# Computed Effects of Mutations in a Nanobody Against a Toprim Domain-Containing Protein

The target was a Toprim domain-containing protein from an unclassified Candidatus Bathyarchaeota.

Target sequence: MPSIYLNRLSKEERRKLEIYRDLESLAYEMNLTLDAVIVEGSHDKATLKSLGFKIPILQVSCGRTFNQIVDDMVEKFKKVAILTDFDEEGERISRKLTELMERGGVKVDSFYRNSFKKLMKEAGLTTLESIYTLKQELFSRT

Starting nanobody, numbered sequentially along the chain shown: DVQLQASGGGSVQAGGSLRLSCVASQNIFSPSFAGWYRQVPGSQRERVALIIGSVTAYAGSVEGRFTISRDNAKNSIYLQMNNLKPEDSAVYYCRATRDDIYWGQGTQVTVSS

Structure prediction before any mutation:
Amino acid sequence: MPSIYLNRLSKEERRKLEIYRDLESLAYEMNLTLDAVIVEGSHDKATLKSLGFKIPILQVSCGRTFNQIVDDMVEKFKKVAILTDFDEEGERISRKLTELMERGGVKVDSFYRNSFKKLMKEAGLTTLESIYTLKQELFSRT
Amino acid sequence: DVQLQASGGGSVQAGGSLRLSCVASQNIFSPSFAGWYRQVPGSQRERVALIIGSVTAYAGSVEGRFTISRDNAKNSIYLQMNNLKPEDSAVYYCRATRDDIYWGQGTQVTVSS
């Protein structure tokens, strides 16, 4: 990886770079173990693609009810993770989708969501799309 | 070729402690996803603990009793298991994911009441 600005990074920026690399490693693990990941919107989908997700990334914000989304997923996927935002609303969505999917026979992996949440908290990030902004800040030119 | 060797299992009375070790043949635990899993005969293998960077996560049944750790200089991860219960009896497997999935061969833990 080109590192033309690593010696100019502050101690805090080097710490955030390490966390970003840990997020990439978690994405790699998820690619190998899951059938799909569910996010809230299109910016979140783009962010996960930039982290290296190769498996299907599905959006809840598409004008369909949770039941309609789950009915489609039950036919296609057996093991998923839910990466809605980690605020109160995103946690509510995660709980509801988990209930519906497990009722339909899809396994929802909570360890990956919890690990993502903790890594983002260590980087001071509150939304998935902020990971993309962090990437730009760490790898931009001056 | 990466190989993982798990050890430290054995028999212990309920309330006792054990420390599991997993040594890799090469540097695979940083940066990587790593964890401990367990399996009781007739059941699917279940995740017990994971570590990535400084972040750890645990199954609810072991939270507060088990601690996963990593020593990159020794190419090792560990599982400290305290206040063991009979339901913790299983074969314990370490796992790492870097460029592929790597499993250790397992170590038996038996907890008697």

Structures and binding effects alike are computational inferences here, not observations.

## 1. Ile52→His/Tyr58→Phe/Arg98→Met

The first variant changed two CDR2 residues and one in CDR3. In the starting nanobody, Ile52 packed against target residues Asp22, Ser25 and Leu26, while Tyr58 lightly touched Phe111 and Arg98 lightly touched Tyr28. Taken together, the three mutations appeared to disfavor binding strongly, and the starting design was retained. The model no longer settled on a reliable arrangement, so no new contacts could be read. Placing polar His52 where an aliphatic side chain had packed may have contributed.

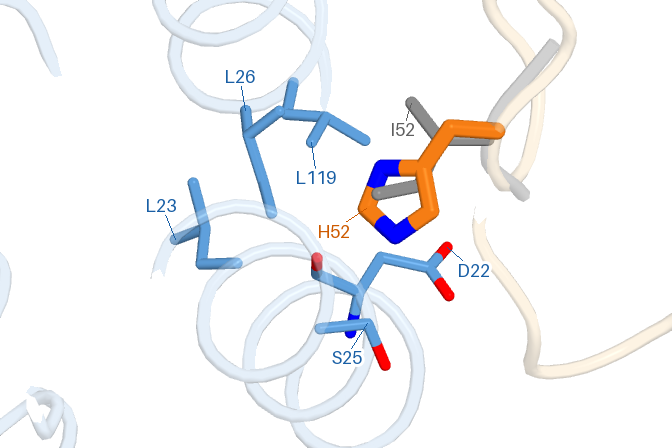
Close-up of Ile52→His near target residues Asp22, Ser25 and Leu26, with the old side chain in gray, the new one in orange and the target in blue. Only one of the repeated predictions is pictured each time, with dashes for its possible hydrogen bonds; a bond that most other predictions lack is treated as absent in the text.

## 2. Pro31→Arg

Pro31, in CDR1, made only slight contact with Ser25 of the target. With Pro31→Arg, predicted binding went up, and the mutation was carried into the working design. Arg31 formed a salt bridge with Asp22, and its backbone hydrogen-bonded to Ser25. The likely reason is charge: a positive side chain was brought to an acidic target residue that proline could not engage in this way.

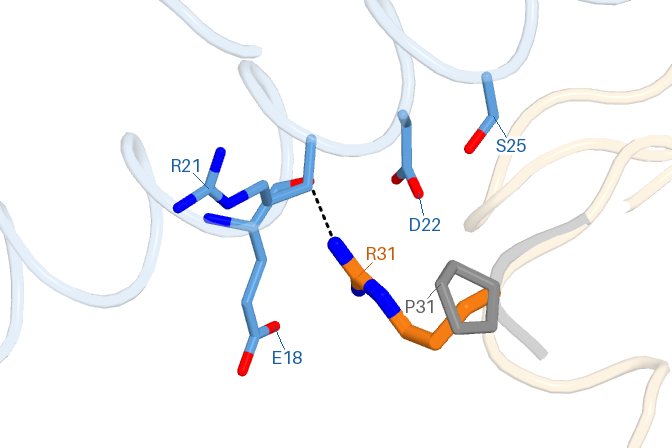
Close-up of Pro31→Arg near target residues Asp22 and Ser25.

## 3. Tyr58→Val

Tyr58, in CDR2, touched Phe111 of the target only lightly. Carrying Tyr58→Val, the complex appeared about as stable as the working design, which was left unchanged. Val58 kept the same slight contact with Phe111. The aromatic ring was probably contributing little at this edge of the interface.

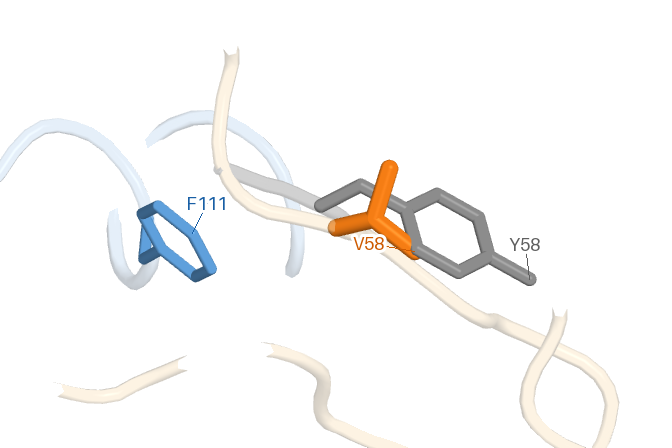
Close-up of Tyr58→Val near target residue Phe111.

## 4. Ile52→Val/Gly53→Ala

These neighboring CDR2 residues both faced the target's helical surface: Ile52 packed on Asp22, Ser25 and Leu26, and Gly53 grazed Asp22. After the double mutation, the binder likely bound much more loosely, and the working design stood. Val52 kept only a slight contact with Asp22, whereas Ala53 now packed against that residue. Ala57 gained packing on Phe111, but the Arg31 salt bridge with Asp22 disappeared. The extra methyl group at position 53 may have disturbed the local fit, although this pair could not separate the two effects.

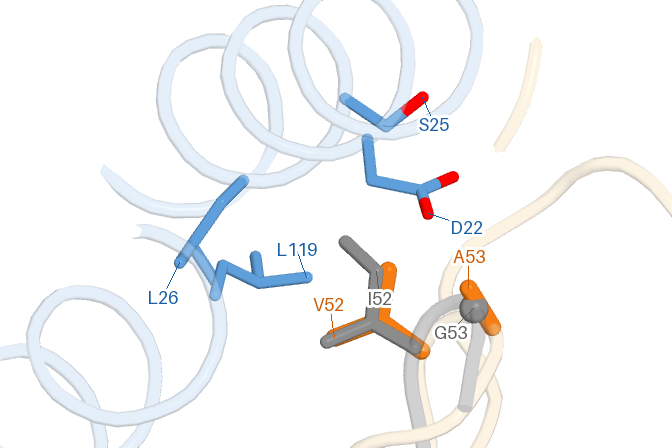
Close-up of Ile52→Val/Gly53→Ala near target residues Asp22, Ser25 and Leu26.

## 5. Ala59→Lys/Thr97→Tyr/Asp99→Val

Ala59, in CDR2, lightly touched Phe111. In CDR3, Thr97 packed on Tyr28 and Glu29 and hydrogen-bonded to Glu29, while the backbone of Asp99 hydrogen-bonded to Tyr28. Taken together, the mutations appeared to disfavor binding strongly, and none was kept. The predicted complex lost its well-defined arrangement. Tyrosine is much larger than threonine and may not have fitted the space at position 97, but the three effects remained entangled.

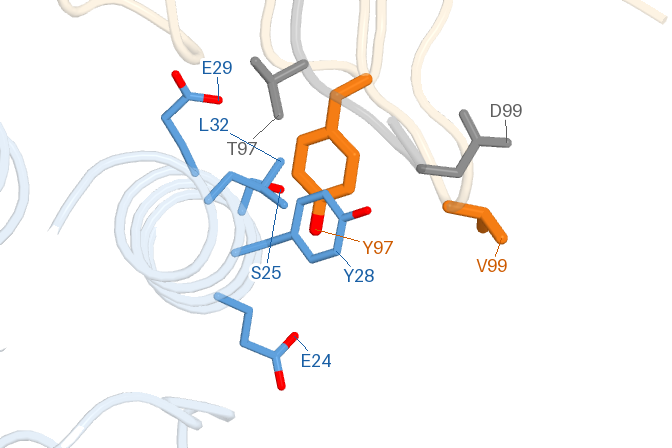
Close-up of Thr97→Tyr/Asp99→Val near target residues Tyr28 and Glu29.

## 6. Arg31→Leu/Val55→Ala/Tyr58→Pro

Here Arg31 supplied the salt bridge to Asp22 and a backbone hydrogen bond to Ser25. Val55, in CDR2, packed on Ser115, Lys118 and Leu119, and Tyr58 grazed Phe111. With all three replaced, predicted binding went down sharply, so the working design did not change. Leu31 retained only the backbone hydrogen bond, Ala55 lost its packing on Leu119, and Pro58 held no stable contact. Elsewhere, Thr56 lost its backbone hydrogen bond to Lys118. Loss of charge at position 31 and of bulk at position 55 are both plausible causes.

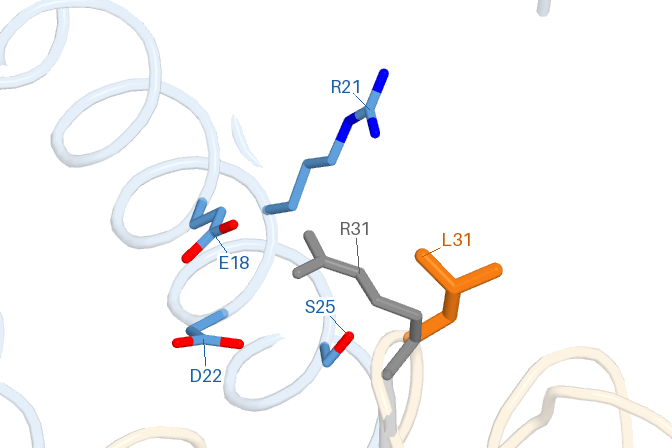
Close-up of Arg31→Leu near target residues Asp22 and Ser25.

## 7. Arg31→Asp/Thr97→Val/Asp99→Glu

This variant altered the Arg31 contacts with Asp22 and Ser25, the Thr97 contacts with Tyr28 and Glu29, and the residue whose backbone bonded to Tyr28, Asp99. Carrying these mutations, the complex appeared far less stable than the working design, which was retained. No dependable interface was modelled. Asp31 would place a negative charge near the target's Asp22, a likely source of repulsion, though the other two changes may also have mattered.

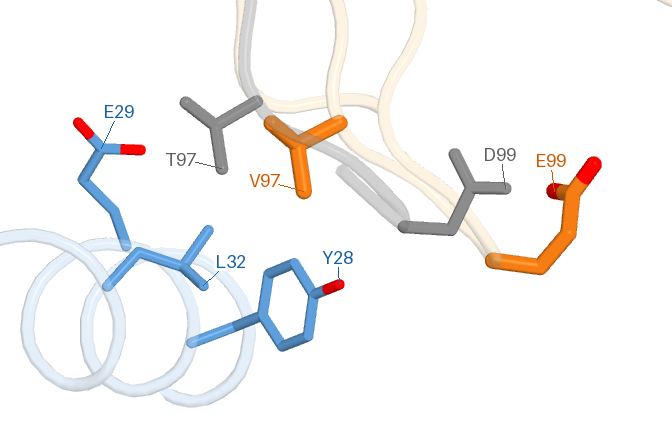
Close-up of Thr97→Val/Asp99→Glu near target residues Tyr28 and Glu29.

## 8. Ser54→Asp/Arg95→Val

Ser54, in CDR2, hydrogen-bonded to Glu122, and Arg95, in CDR3, formed a salt bridge with Glu29. After Ser54→Asp/Arg95→Val, the binder likely bound much more loosely, and both mutations were dropped. The replacement contacts could not be assigned with confidence. Both changes were electrostatically unfavorable on paper: one set an acid near Glu122, and the other removed the positive partner of Glu29.

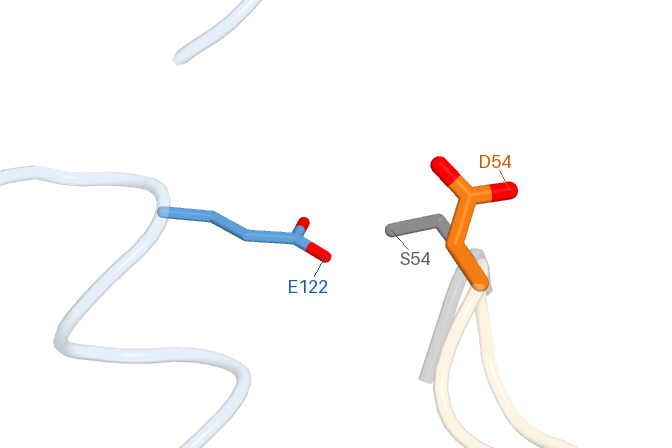
Close-up of Ser54→Asp near target residue Glu122.

## 9. Tyr58→Asn/Arg95→Thr

Tyr58 again offered only a slight contact with Phe111, while Arg95 held its salt bridge with Glu29. Taken together, the mutations appeared to disfavor binding strongly, leaving the working design in place. Asn58 still grazed Phe111, but Thr95 made no lasting contact, and Val55 lost its packing on Ser115. The missing positive charge opposite Glu29 is the more visible loss, although Asn58 was not tested separately.

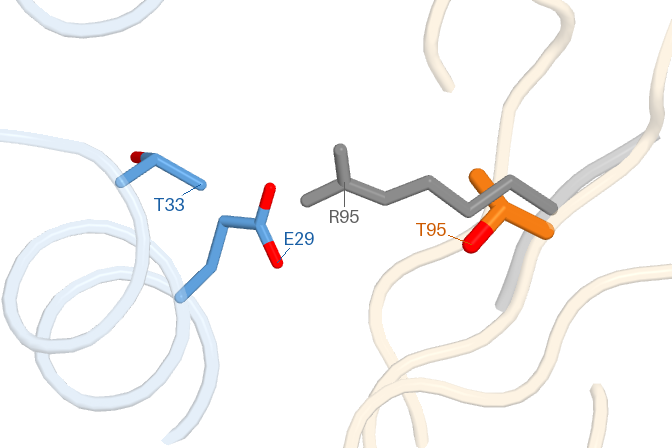
Close-up of Arg95→Thr near target residues Glu29 and Thr33.

## 10. Ile52→Val

This variant tested Ile52→Val alone, at the CDR2 position packed on Asp22, Ser25 and Leu26. Predicted binding stayed about where it was, and isoleucine remained in the working design. Val52 still packed on Asp22. The similar shape and apolar character of the two side chains probably explain the tolerance. This also suggests that the large loss with Ile52→Val/Gly53→Ala stemmed from Ala53 or from the pairing.

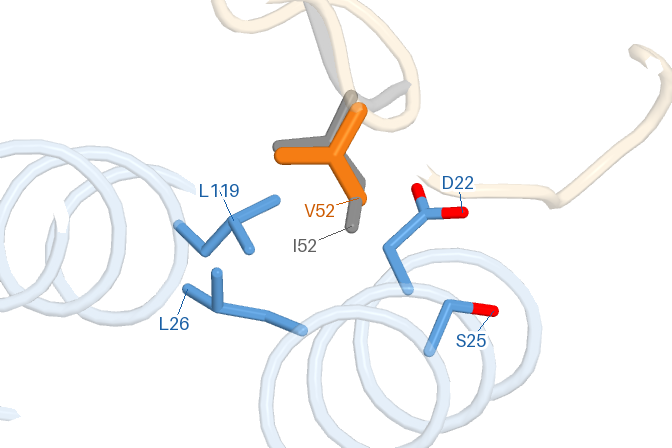
Close-up of Ile52→Val near target residues Asp22, Ser25 and Leu26.

## 11. Phe33→Gly/Thr56→Glu

Phe33, in CDR1, packed on Leu26, Glu29 and Tyr112; Thr56, in CDR2, made a backbone hydrogen bond to Lys118. Carrying both mutations, the complex appeared far less stable than the working design, which was kept. The binder shifted on the target. Gly33 only brushed Ser25, and Glu56 only brushed Phe111. New contacts arose elsewhere, including a Tyr37 hydrogen bond to Glu29, but Arg47 lost its packing on Phe111. Removing the whole side chain at position 33 probably left a gap.

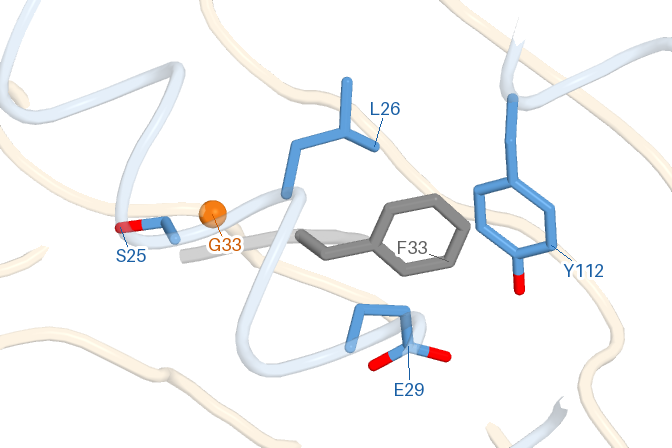
Close-up of Phe33→Gly near target residues Leu26, Glu29 and Tyr112.

## 12. Ile52→Arg/Tyr58→Gly

Ile52 still packed on Asp22, Ser25 and Leu26, with Tyr58 at the margin near Phe111. After Ile52→Arg/Tyr58→Gly, the binder likely bound much more loosely, and the working design was unaltered. The model gave no trustworthy placement. Despite the nearby Asp22, a long, charged side chain probably suited the space filled by isoleucine poorly.

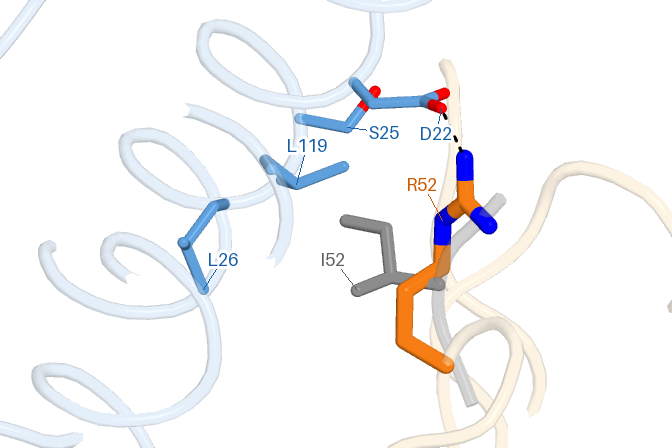
Close-up of Ile52→Arg near target residues Asp22, Ser25 and Leu26.

## 13. Phe33→Val/Ala57→Val

Phe33 packed on Leu26, Glu29 and Tyr112, while Ala57, in CDR2, lightly touched Phe111, Ser115 and Lys118. Taken together, the two mutations appeared to favor binding, and both entered the working design. Val33 packed on Ser25, Leu26 and Glu29; Val57 packed on Phe111, Asn114 and Ser115. Arg31 lost both its salt bridge with Asp22 and its backbone bond to Ser25. Added apolar bulk at position 57 may have compensated, but the pair does not show which mutation helped.

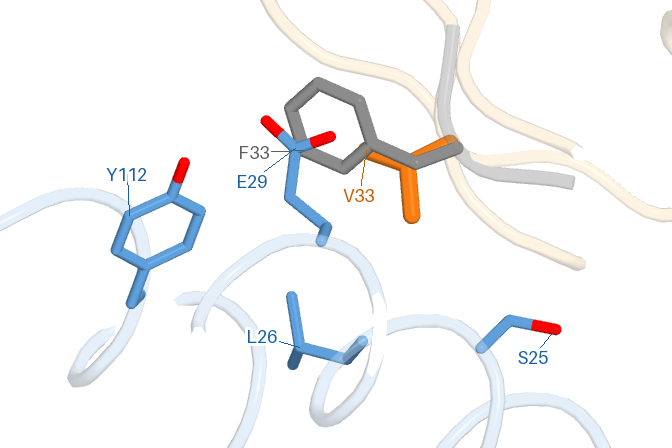
Close-up of Phe33→Val near target residues Ser25, Leu26, Glu29 and Tyr112.

## 14. Leu50→Tyr/Ile52→Gln/Ser54→Lys

All three positions lie in CDR2. Leu50 packed on Phe111, Ile52 on Asp22, Leu26 and Leu119, and Ser54 hydrogen-bonded to Glu122. With the triple mutation, predicted binding went down sharply, and the working design persisted. Tyr50 still packed on Phe111, and Gln52 hydrogen-bonded to the backbone of Asp22 but lost the leucine contacts. Lys54 found no steady partner, despite its charge. Polar Gln52 probably suited the leucines less well.

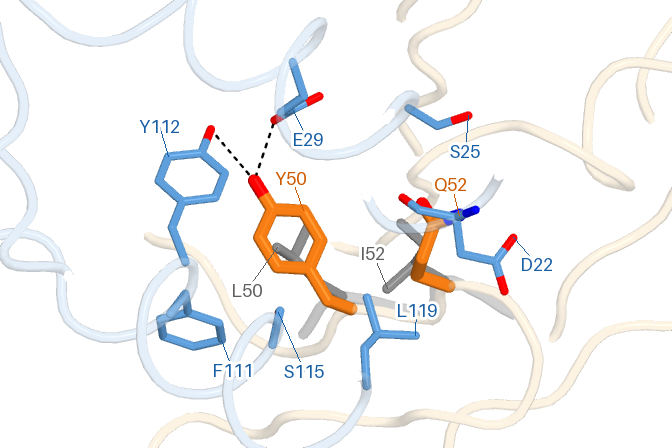
Close-up of Leu50→Tyr/Ile52→Gln near target residues Asp22, Phe111 and Leu119.

## 15. Arg31→Lys/Val33→Asn/Ile52→Asn

Arg31 now only grazed Ser25, Val33 packed on Ser25, Leu26 and Glu29, and Ile52 packed on Asp22, Leu26 and Leu119. Carrying these mutations, the complex appeared far less stable than the working design, and none was adopted. Lys31 kept the slight Ser25 contact. Asn33 gained hydrogen bonds to the Ser25 backbone and to Glu29, but Asn52 touched its neighbors only weakly, and Thr97 lost its bond to Glu29. The new polar contacts probably did not repay the lost apolar packing.

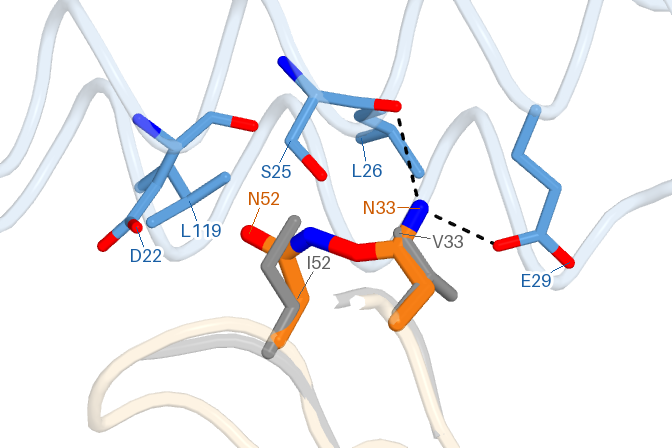
Close-up of Val33→Asn/Ile52→Asn near target residues Ser25, Leu26, Glu29 and Leu119.

## 16. Gly53→Tyr/Ala59→Gly/Thr97→Ser

Gly53 grazed Asp22, Ala59 packed on Phe111, and Thr97 both packed on Tyr28 and Glu29 and hydrogen-bonded to Glu29. After the three mutations, the binder likely bound much more loosely, and the working design was preserved. Tyr53 packed on Glu18 and Asp22 and hydrogen-bonded to Glu18. Gly59 made weaker contact, Ser97 kept only its hydrogen bond, and Ser54 lost its bond to Glu122. Bulky Tyr53 may have displaced neighboring CDR2 contacts.

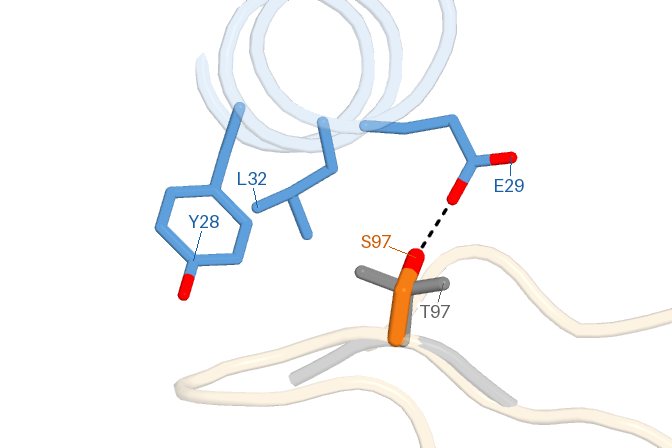
Close-up of Thr97→Ser near target residues Tyr28 and Glu29.

## 17. Ile52→Val/Arg98→Phe/Ile101→Val

Ile52 packed on Asp22, Leu26 and Leu119; in CDR3, Arg98 grazed Tyr28 and Ile101 packed on Leu32. Taken together, the mutations appeared to favor binding, and all three joined the working design. Val52 kept Asp22 and Leu26, Phe98 still only grazed Tyr28, and Val101 touched Leu32 more weakly. Framework residue Arg47 exchanged its salt bridge with Asp109 for one with Glu29, replacing that of Arg95, and moved away from like-charged Lys79. That relief may have helped, but the contacts do not fully explain the gain.

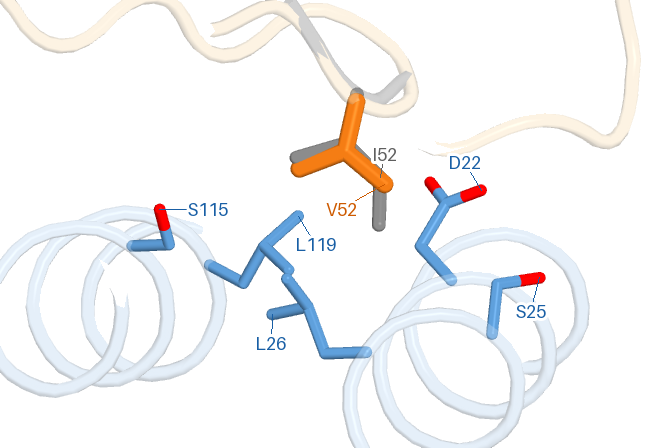
Close-up of Ile52→Val near target residues Asp22, Leu26 and Leu119.

## 18. Val52→Ile/Val55→Asp

Val52 packed on Asp22 and Leu26, and Val55 on Lys118 and Leu119. With Val52→Ile/Val55→Asp, predicted binding went down sharply, and the working design remained as it was. No reliable pose emerged. Since valine and isoleucine had appeared interchangeable at position 52 in an earlier background, Asp55 is the likelier cause; a charged group would pack poorly on Leu119.

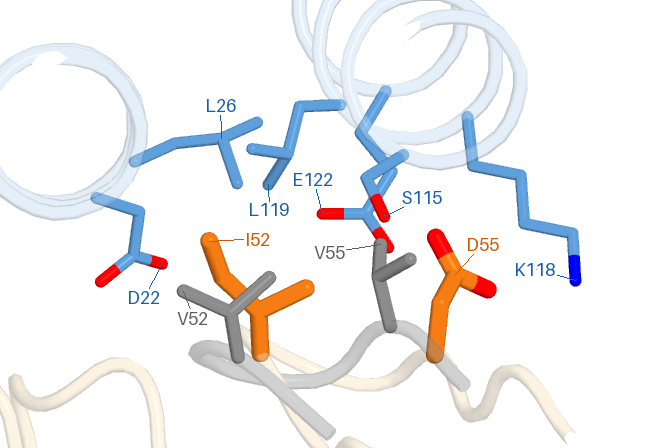
Close-up of Val52→Ile/Val55→Asp near target residues Asp22, Leu26, Lys118 and Leu119.

## The final design and what the target favors

The best design overall was the variant carrying Ile52→Val/Arg98→Phe/Ile101→Val on top of Pro31→Arg and Phe33→Val/Ala57→Val. It was predicted to bind far better than the starting nanobody.

Final nanobody sequence: DVQLQASGGGSVQAGGSLRLSCVASQNIFSRSVAGWYRQVPGSQRERVALIVGSVTVYAGSVEGRFTISRDNAKNSIYLQMNNLKPEDSAVYYCRATFDDVYWGQGTQVTVSS

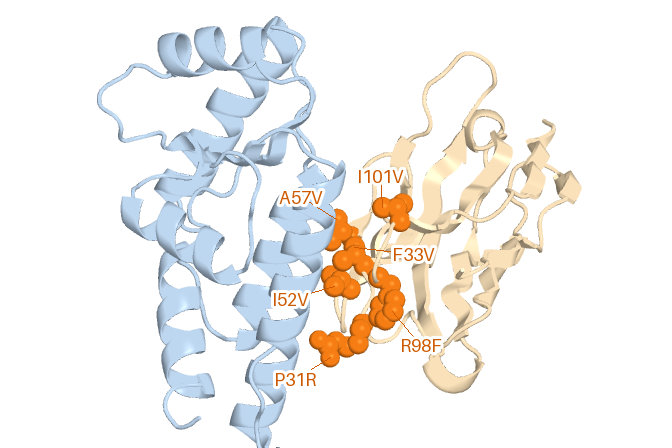
The whole final complex, with the target in pale blue, the binder in pale orange and the side chains that differ from the start as orange spheres.

The predictions favor an apolar CDR1 and CDR2 surface framed by a few polar contacts. Position 52 wants valine or isoleucine against Asp22 and Leu26; His, Arg, Gln and Asn appeared only in variants that fared far worse. Position 33 accepted Phe or Val, while Gly and Asn featured in losing combinations. Leu50, Val55 and Val57 supply further apolar packing around Phe111, Ser115 and Leu119, and a small residue, Gly53, seems prudent beside them.

Among the polar positions, Ser54 serves Glu122, and Thr97 combines packing with a hydrogen bond to Glu29. Every tested replacement at these two positions came in a much poorer combination. Glu29 also appears to want a positive partner, supplied by Arg95 at first and by Arg47 in the final design. Arg31 helped when introduced alone, but its salt bridge with Asp22 did not persist, so its later value is uncertain. Tyr58 tolerated valine and seems less critical.

The predictions advise against acidic side chains near Asp22 or Glu122, and against polar or charged replacements within the apolar patch. Most of these warnings rest on combined mutations and would need single changes to confirm.